Mutating a nanobody against a Pseudomonadaceae DNA-binding protein

The target, a DNA-binding protein from Pseudomonadaceae or possibly one domain of it: MGELMKKSPIGRERVGITDAARLLRVSVTELKDAIRQGKPVHGVQLPKAILIGAHYQFWLDELMAMELHQR

The starting nanobody, numbered sequentially rather than by an antibody scheme: QVQLQQSGGGLVQAGGSLRLSCAASGRTDSIQTVGWFRQAPGKEREFVGGIQWAIGYTTYADSVRGRFTISRDDAKATVYLQMNSLKPEDTAVYYCATSRRLKVDESPSGYGIWGQGTQVTVSS

The predicted pose of the binder on its target:
């Protein structure tokens, strides 16, 4: 357990498309389409996706900073 | 509507363990984050740790890191705080709180719904 935490001052966590879609409560297909088209999700603009190989990733802190409109 | 019911507190000797529960009911699908806070007498409410529900991401205050673990049971809509290696300075009223924000906020102001609190007392 103690070895699981990265040092906070120098590390940031990334998540892949599946976890990002789960966090935002949309399908993977919808999220990929929004990335490609520059469209918002739930009315909020996505942070810039990181493309590593053929896979989209996001910085977790940037996703979590999205202020989704929630009733 | 979300209601939070806490349980699991009590008196324990230093070095011991307790598990706190925070059971949610009502519109539990609206919960994005759960934070645990504690308040000792005469002190402000301080962050203990939190979990982002959808992906299970957890974070902890430095004072409890490595001793406390947050987990969830999706079927019971319940979040747990497992407290190990307890110290007298962990004595406080512990609160769970929920937010619709994606971010696990370390500030109490980031949370809209609060549990009733449970007393944890660690004797030396």
């Amino acid at each position: 357990m103690g070895e699981l935490m990265k040092k906070s001052p120098i590390g940031r966590e990334r998540v892949g498309i599946t976890d990002a879609a789960r966090l935002l409560r949309v399908s993977v297909t919808e999220l990929k389409d929004a990335i490609r088209q520059g469209k918002p999700v739930h009315g909020v603009q996505l942070p810039k996706a990181i493309l590593i190989g053929a896979h989209y990733q996001f910085w977790l802190d940037e996703l979590m900073a999205m202020e989704l409109h929630q009733r | 509507q979300v209601q939070l019911q806490q349980s699991g507190g009590g008196l324990v000797q230093a070095g011991g363990s307790l598990r706190l529960s925070c059971a949610a009911s009502g519109r539990t699908d609206s919960i994005q984050t759960v934070g645990w806070f504690r308040q000792a007498p005469g002190k402000e409410r301080e962050f203990v740790g939190g979990i982002q529900w959808a992906i299970g991401y957890t974070t902890y205050a430095d004072s409890v890191r490595g001793r406390f673990t947050i987990s969830r049971d999706d079927a019971k809509a319940t979040v747990y705080l497992q407290m190990n290696s307890l110290k007298p300075e962990d004595t406080a009223v512990y609160y769970c709180a929920t937010s619709r924000r994606l971010k696990v906020d370390e500030s109490p102001s980031g949370y809209g719904i609060w549990g009733q609190g449970t007393q944890v007392t660690v004797s030396s």

All structures and mutational effects described here come from computation, and none has been measured.

Mutant 1. With the starting nanobody as the parent sequence, what is the effect of mutating its Gln32 to Tyr in CDR1 and Tyr57 to Val in CDR2?

Result: The pair is predicted to be damaging. Gln32 only grazes target Leu23 and Arg25, whereas Tyr57 hydrogen-bonds to target Glu13 and rests against target Leu60 and Met64. Valine lacks both the hydroxyl and the reach, a plausible cost, although the mutant cannot be placed reliably on the target.

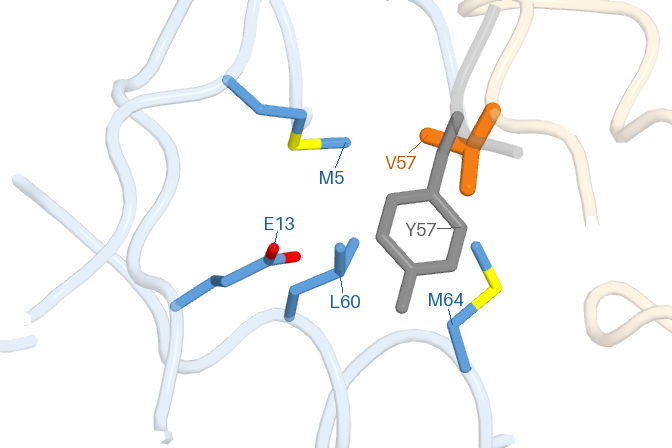
Tyr57 to Val, with the old side chain gray, the new one orange, and target Met5, Glu13, Leu60 and Met64 blue. Only one of the repeated predictions is pictured each time, with dashes for its possible hydrogen bonds; the description keeps to bonds found in a majority of the models.

Mutant 2. How does the nanobody respond to Asp29 to Ser in CDR1 and Lys103 to Arg in CDR3?

Result: These mutations are predicted to be tolerated, but bring no gain and are not kept. Position 29 hydrogen-bonds to target Arg25 through its backbone, which serine also does. Arg103 still lies against target Met64 but trades a backbone bond there for a hydrogen bond to the backbone of target Asp61. Binder Arg101 loses its salt bridge with target Glu67.

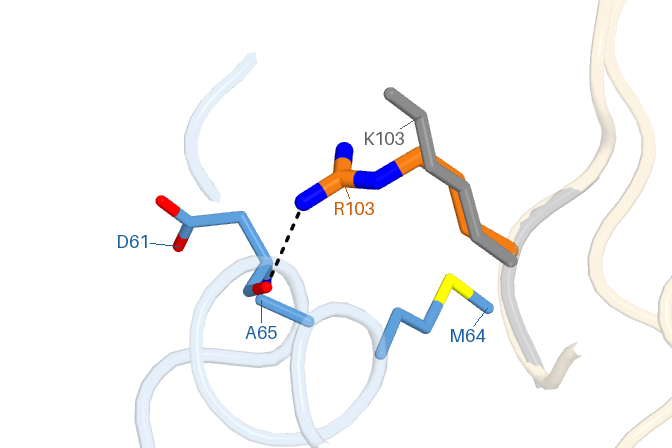
Lys103 to Arg beside target Asp61, Met64 and Ala65.

Mutant 3. What follows from Ile55 to His in CDR2 and Leu102 to Ile in CDR3?

Result: The combination is predicted to be severely damaging. In the parent sequence, Ile55 covers target Asp19, Arg22, Leu23 and Leu60, while Leu102 nestles among target Leu23, Met64 and Leu68. No dependable complex emerges for the mutant. Histidine's polarity, isoleucine's branching near the backbone, or both may suit this largely hydrophobic surface poorly.

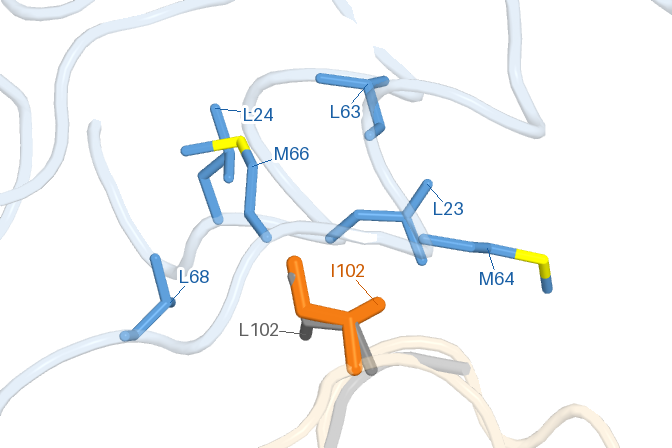
Leu102 to Ile among target Leu23, Leu24, Met64 and Leu68.

Mutant 4. What happens with Asp29 to Gln and, in CDR2, Ala54 to Glu?

Result: This mutant is predicted to be advantageous and becomes the parent sequence. Gln29 retains the backbone bond to target Arg25. Where alanine merely leans on target Arg22, Glu54 adds a backbone hydrogen bond to it and a salt bridge with target Arg25. The nanobody shifts, losing the packing of Tyr57 against target Glu13 and Lys103 against target Met64. An acid beside two arginines is a likely benefit, though neither mutation is tested alone.

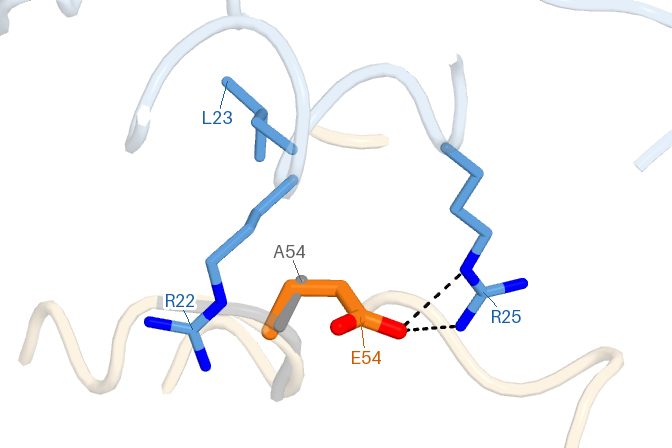
Ala54 to Glu beside target Arg22, Leu23 and Arg25.

Mutant 5. How do Ile55 to Thr and, in CDR3, Arg100 to Met fare?

Result: They are predicted to be highly damaging, and the binding mode becomes uncertain. Threonine puts a smaller, polar group where Ile55 meets target Asp19, Leu23 and Leu60. Methionine cannot donate the hydrogen bond that Arg100 makes to the backbone of target Arg71. Either loss could contribute.

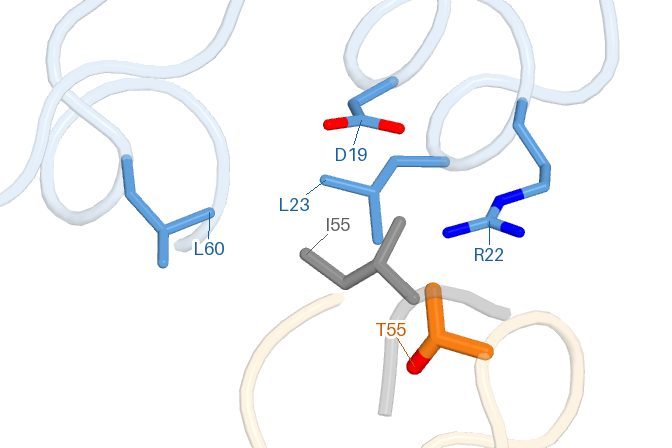
Ile55 to Thr with target Asp19, Arg22, Leu23 and Leu60.

Mutant 6. What comes of the adjacent CDR3 mutations Arg101 to Lys and Leu102 to Lys?

Result: A strongly damaging effect is predicted, with no trustworthy placement of the nanobody. Lys101 preserves the charge that pairs with target Glu67, but Lys102 brings a charge to the site lined by target Leu23, Met64 and Leu68. The cost of burying that charge seems the likelier cause.

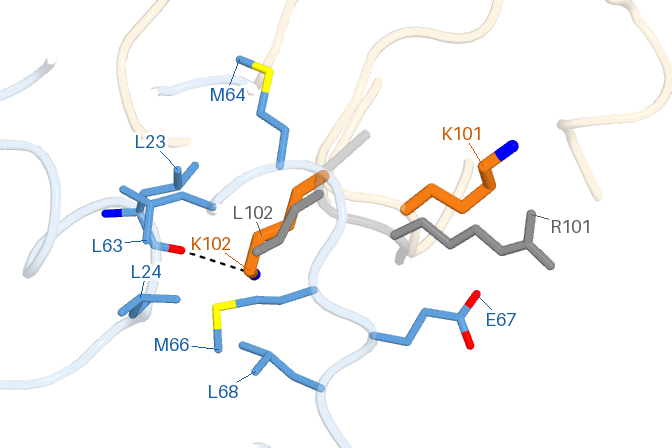
Leu102 to Lys and Arg101 to Lys near target Leu23, Met64, Glu67 and Leu68.

Mutant 7. What if Arg101 to Lys is instead paired with Ser30 to Arg in CDR1?

Result: This pairing is predicted to be tolerated, and the parent sequence stays as it is. Arg30, like serine, only brushes target Arg25. Lys101 gives up the salt bridge to target Glu67, and binder Lys103 swaps its backbone bond with target Met64 for packing. Binder Tyr57 regains its hydrogen bond to target Glu13, perhaps compensating. The bridge therefore appears dispensable in this setting.

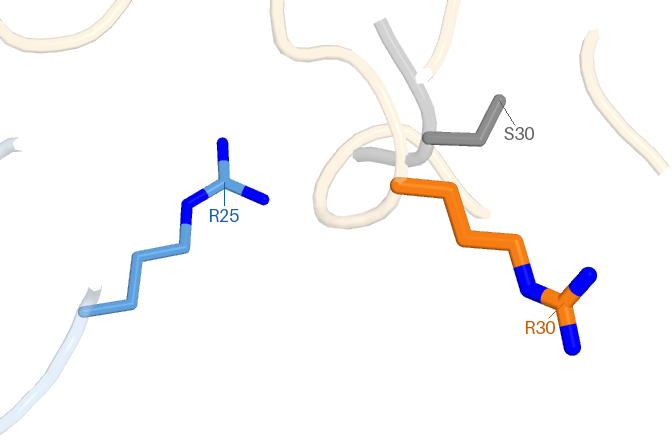
Ser30 to Arg beside target Arg25.

Mutant 8. What is the effect of Ser30 to Tyr with Arg100 to Tyr?

Result: The two tyrosines are predicted to be damaging. Tyr30 settles against target Arg71, which serine hardly reaches. However, Tyr100 has no lasting contact, whereas Arg100 both touches that same target residue and bonds to its backbone. The new packing apparently fails to offset the other changes.

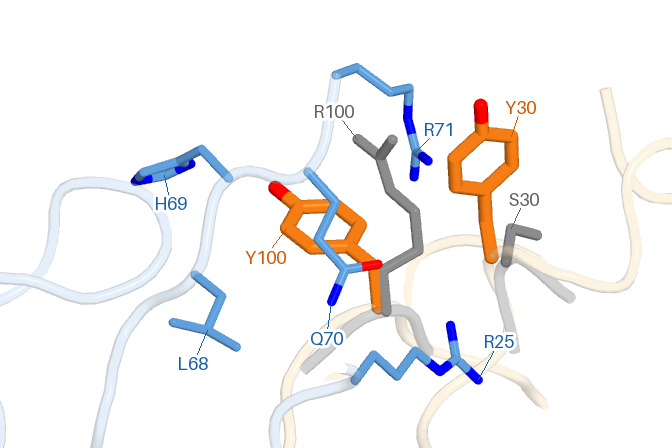
Arg100 to Tyr and Ser30 to Tyr near target Arg25, Gln70 and Arg71.

Mutant 9. How does returning Gln29 to Asp work alongside Tyr57 to Val?

Result: The prediction is that it is damaging. Asp29 keeps the backbone bond to target Arg25, but Val57 touches target Leu4 instead of Gly11, Leu60 and Met64. The nanobody moves, breaking its Arg101 salt bridge and its Lys103 backbone bond. Removing the ring may thus disturb contacts well beyond its own loop.

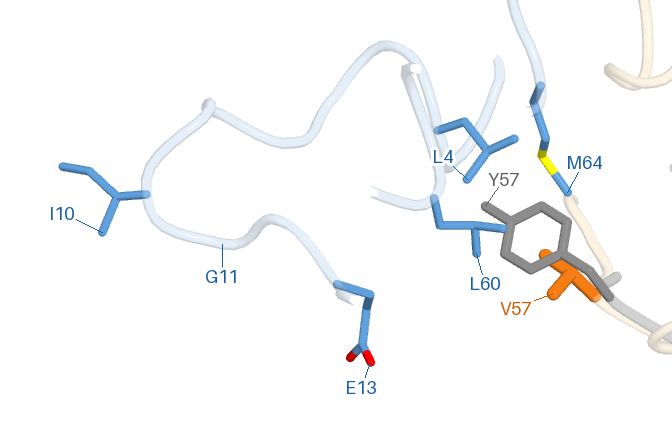
Tyr57 to Val with target Leu4, Gly11, Leu60 and Met64.

Mutant 10. What about Glu54 to Thr together with Tyr57 to Val?

Result: This is predicted to be very damaging, leaving no credible model of the complex. Threonine cannot replace the salt bridge from Glu54 to target Arg25, and valine removes the ring lying on target Leu60 and Met64. The larger setback than in mutant 9 suggests that Glu54 matters.

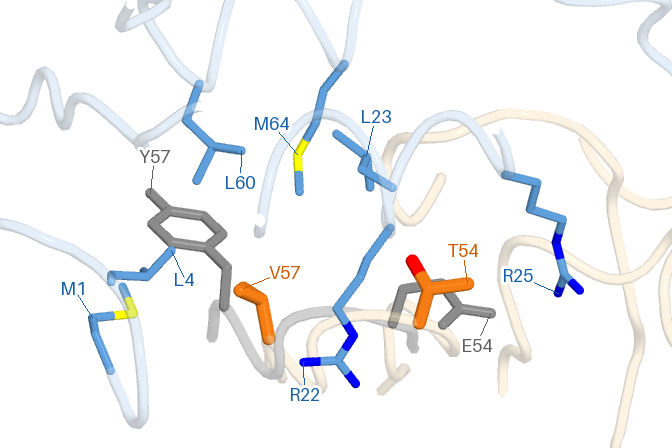
Glu54 to Thr and Tyr57 to Val near target Arg22, Arg25, Leu60 and Met64.

Mutant 11. What follows from Gln32 to Arg and Arg100 to Lys?

Result: The pair is predicted to be strongly advantageous, and both mutations enter the parent sequence. Arg32 lies against target Arg25, as glutamine does, and adds a hydrogen bond to the backbone of target Leu23. Lys100 lets go of target Arg71, and binder Ile31 loses its backbone bond to target Arg25. The new bond plausibly outweighs these losses and the closeness of two positive charges, but the contacts do not fully explain so large a gain.

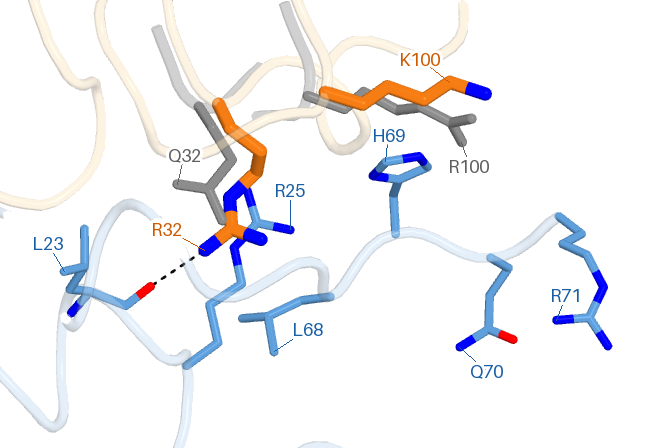
Gln32 to Arg and Arg100 to Lys near target Leu23, Arg25 and Arg71.

Mutant 12. How does CDR3 respond to Arg101 to Tyr and Leu102 to Trp?

Result: These mutations are predicted to be severely damaging, and the nanobody's position is unresolved. Tyrosine lacks the charge that pairs Arg101 with target Glu67. Tryptophan is hydrophobic but may be too bulky for the space Leu102 fills between target Leu23, Met64 and Leu68.

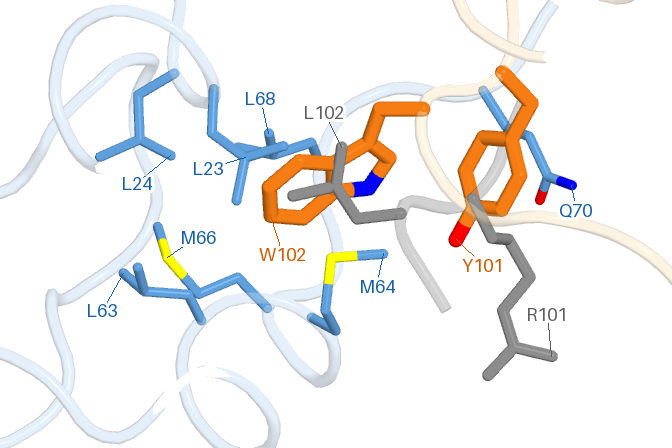
Leu102 to Trp and Arg101 to Tyr near target Leu23, Met64 and Leu68.

Mutant 13. What happens with Tyr57 to Ile and Arg101 to Lys?

Result: A damaging effect is predicted. Ile57 reaches target Leu4 and Leu60 but no longer Met64, Lys101 loses the bridge to target Glu67, and binder Ile55 parts from target Leu60. Because Lys101 is tolerated in mutant 7, suspicion falls on the missing ring, although the parent sequence has since changed.

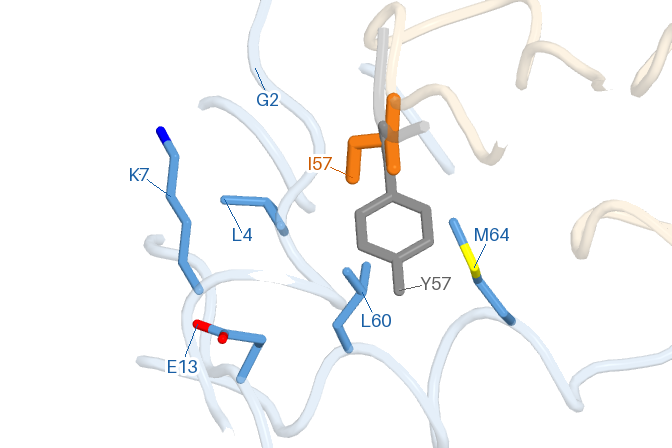
Tyr57 to Ile with target Leu4, Leu60 and Met64.

Mutant 14. What comes of Gln52 to Trp in CDR2 with Leu102 to Met?

Result: The mutant is predicted to be highly damaging. Met102 touches the same target residues as leucine. Trp52 keeps target Met64 but leaves target Leu23 for Ile10 and Leu60, while binder Glu54, Ile55 and Tyr57 lose their packing with target Leu23, Leu60 and Met64, respectively. The large ring may be crowding out its neighbors.

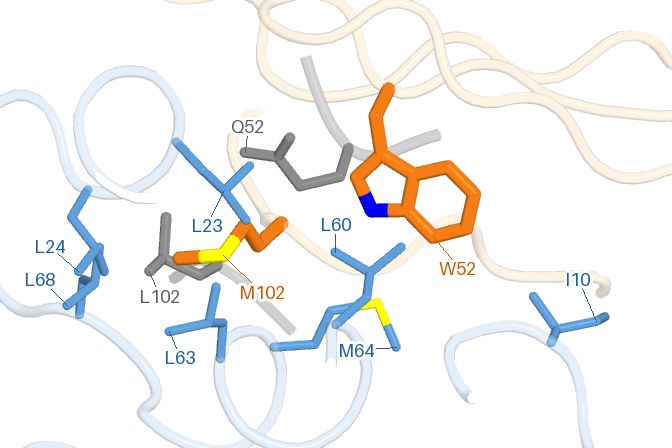
Leu102 to Met and Gln52 to Trp among target Ile10, Leu23, Leu60 and Met64.

Mutant 15. How do Arg32 to Lys and, in CDR2, Thr59 to Lys fare?

Result: Together they are predicted to be strongly damaging. Lys32 remains close to the positive charge of target Arg25 but loses the bond to the backbone of target Leu23, so it probably bears the repulsion without the compensation. Lys59 finds no stable partner where threonine skims target Lys7, and binder Ile55 slips off target Leu60.

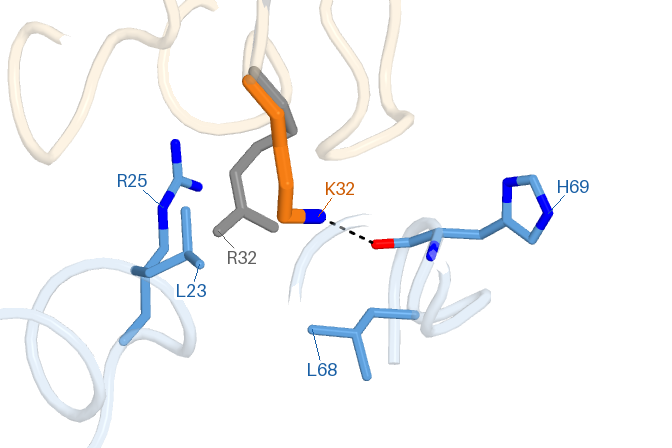
Arg32 to Lys beside target Leu23, Arg25, Leu68 and His69.

Mutant 16. What is the effect of Ile55 to Asn with Leu102 to Phe?

Result: It is predicted to be very damaging, and the new contacts cannot be assigned with confidence. Asparagine is polar where Ile55 meets target Leu23 and Leu60, and a rigid phenyl ring may fit poorly where Leu102 meets target Leu23, Met64 and Leu68.

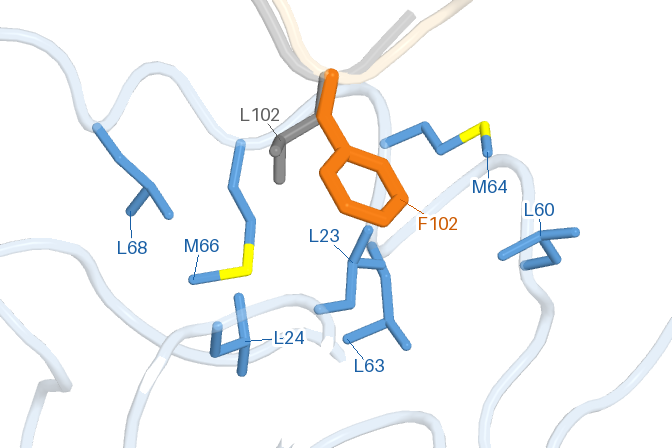
Leu102 to Phe, overlaid on the pose of the parent sequence, with target Leu23, Met64 and Leu68.

Mutant 17. What if CDR2 receives Gln52 to Ala and Tyr57 to Arg?

Result: Severe damage is predicted, with no convincing arrangement of the two proteins. Alanine is probably too short to span target Leu23 and Met64 as Gln52 does, while arginine puts a charge in place of the ring covering target Leu60 and Met64.

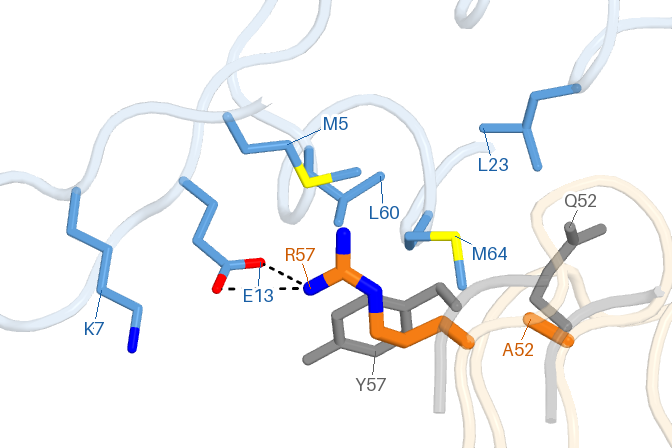
Tyr57 to Arg and Gln52 to Ala near target Glu13, Leu23, Leu60 and Met64.

Mutant 18. What follows from Arg32 to Ala and Ile55 to Phe?

Result: The pair is predicted to be damaging. Ala32 touches target Leu68 and forfeits the bond to target Leu23, while Phe55 exchanges target Leu60 for Leu4 and Arg22. The nanobody resettles, gaining backbone bonds from Lys100 to target Leu68 and Leu102 to target Met66. These apparently cannot make up for the losses, which include Gln52 leaving target Leu23 and Tyr57 leaving target Met64.

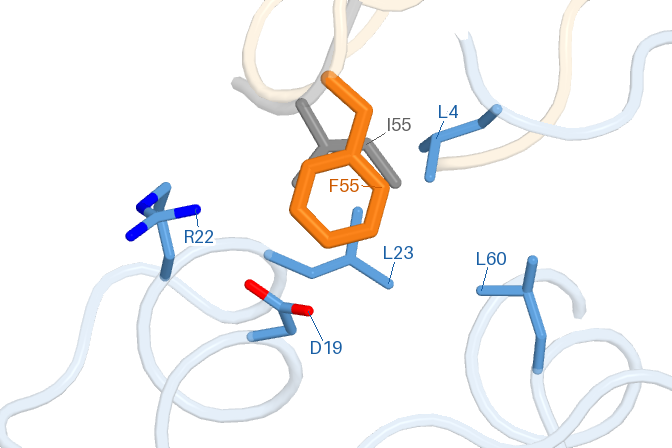
Ile55 to Phe with target Leu4, Asp19, Arg22, Leu23 and Leu60.

Mutant 19. How does the nanobody respond to Lys100 to Thr and Arg101 to Tyr?

Result: The change is predicted to be damaging. Neither lysine nor threonine at position 100 holds a persistent contact, and Tyr101 offers nothing in place of the salt bridge to target Glu67. Losing the positive charge near that acid is a reasonable explanation.

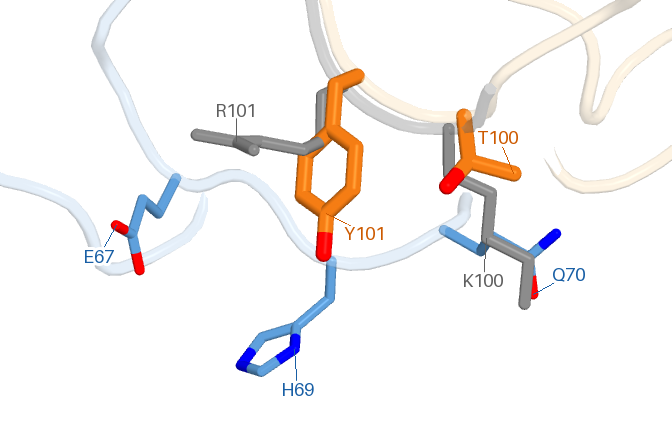
Arg101 to Tyr and Lys100 to Thr near target Glu67, His69 and Gln70.

The best design overall is mutant 11, which carries Asp29 to Gln, Gln32 to Arg, Ala54 to Glu and Arg100 to Lys. It is predicted to be far better than the starting nanobody, although its modelled interface is only moderately certain.

Its sequence: QVQLQQSGGGLVQAGGSLRLSCAASGRTQSIRTVGWFRQAPGKEREFVGGIQWEIGYTTYADSVRGRFTISRDDAKATVYLQMNSLKPEDTAVYYCATSKRLKVDESPSGYGIWGQGTQVTVSS

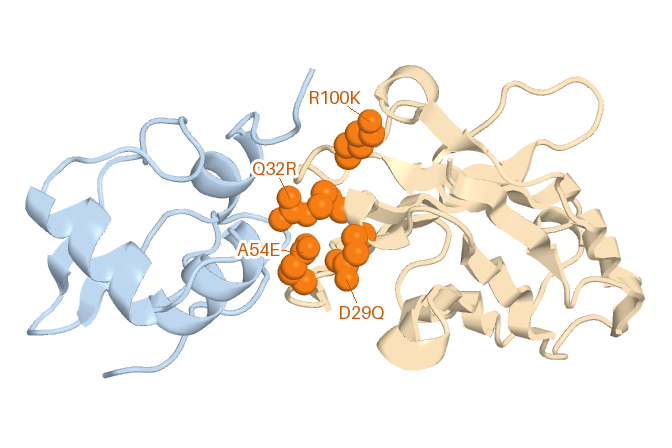
The whole final complex, with the target pale blue, the binder pale orange and the side chains that differ from the start as orange spheres.

Because the mutations come in pairs, preferences at single positions remain inferences. The predictions favor a binder that covers the hydrophobic patch formed by target Leu23, Leu60 and Met64, all in helices, and Leu68 in a loop. On the nanobody, that means medium-sized aliphatic side chains at Ile55 and Leu102, an aromatic ring at Tyr57 and the moderate bulk of Gln52.

Around that patch, they favor binder Glu54 paired with target Arg25, binder Arg32 bonded to the backbone of target Leu23, and a positive residue at binder position 101, where arginine reaches target Glu67. Binder position 29 acts through its backbone and appears permissive. The changes to avoid, by these predictions, are polar or charged replacements at binder positions 55 and 102, bulky rings at 52, 55 or 102, removal of the ring at 57, and lysine as a stand-in for arginine at 32.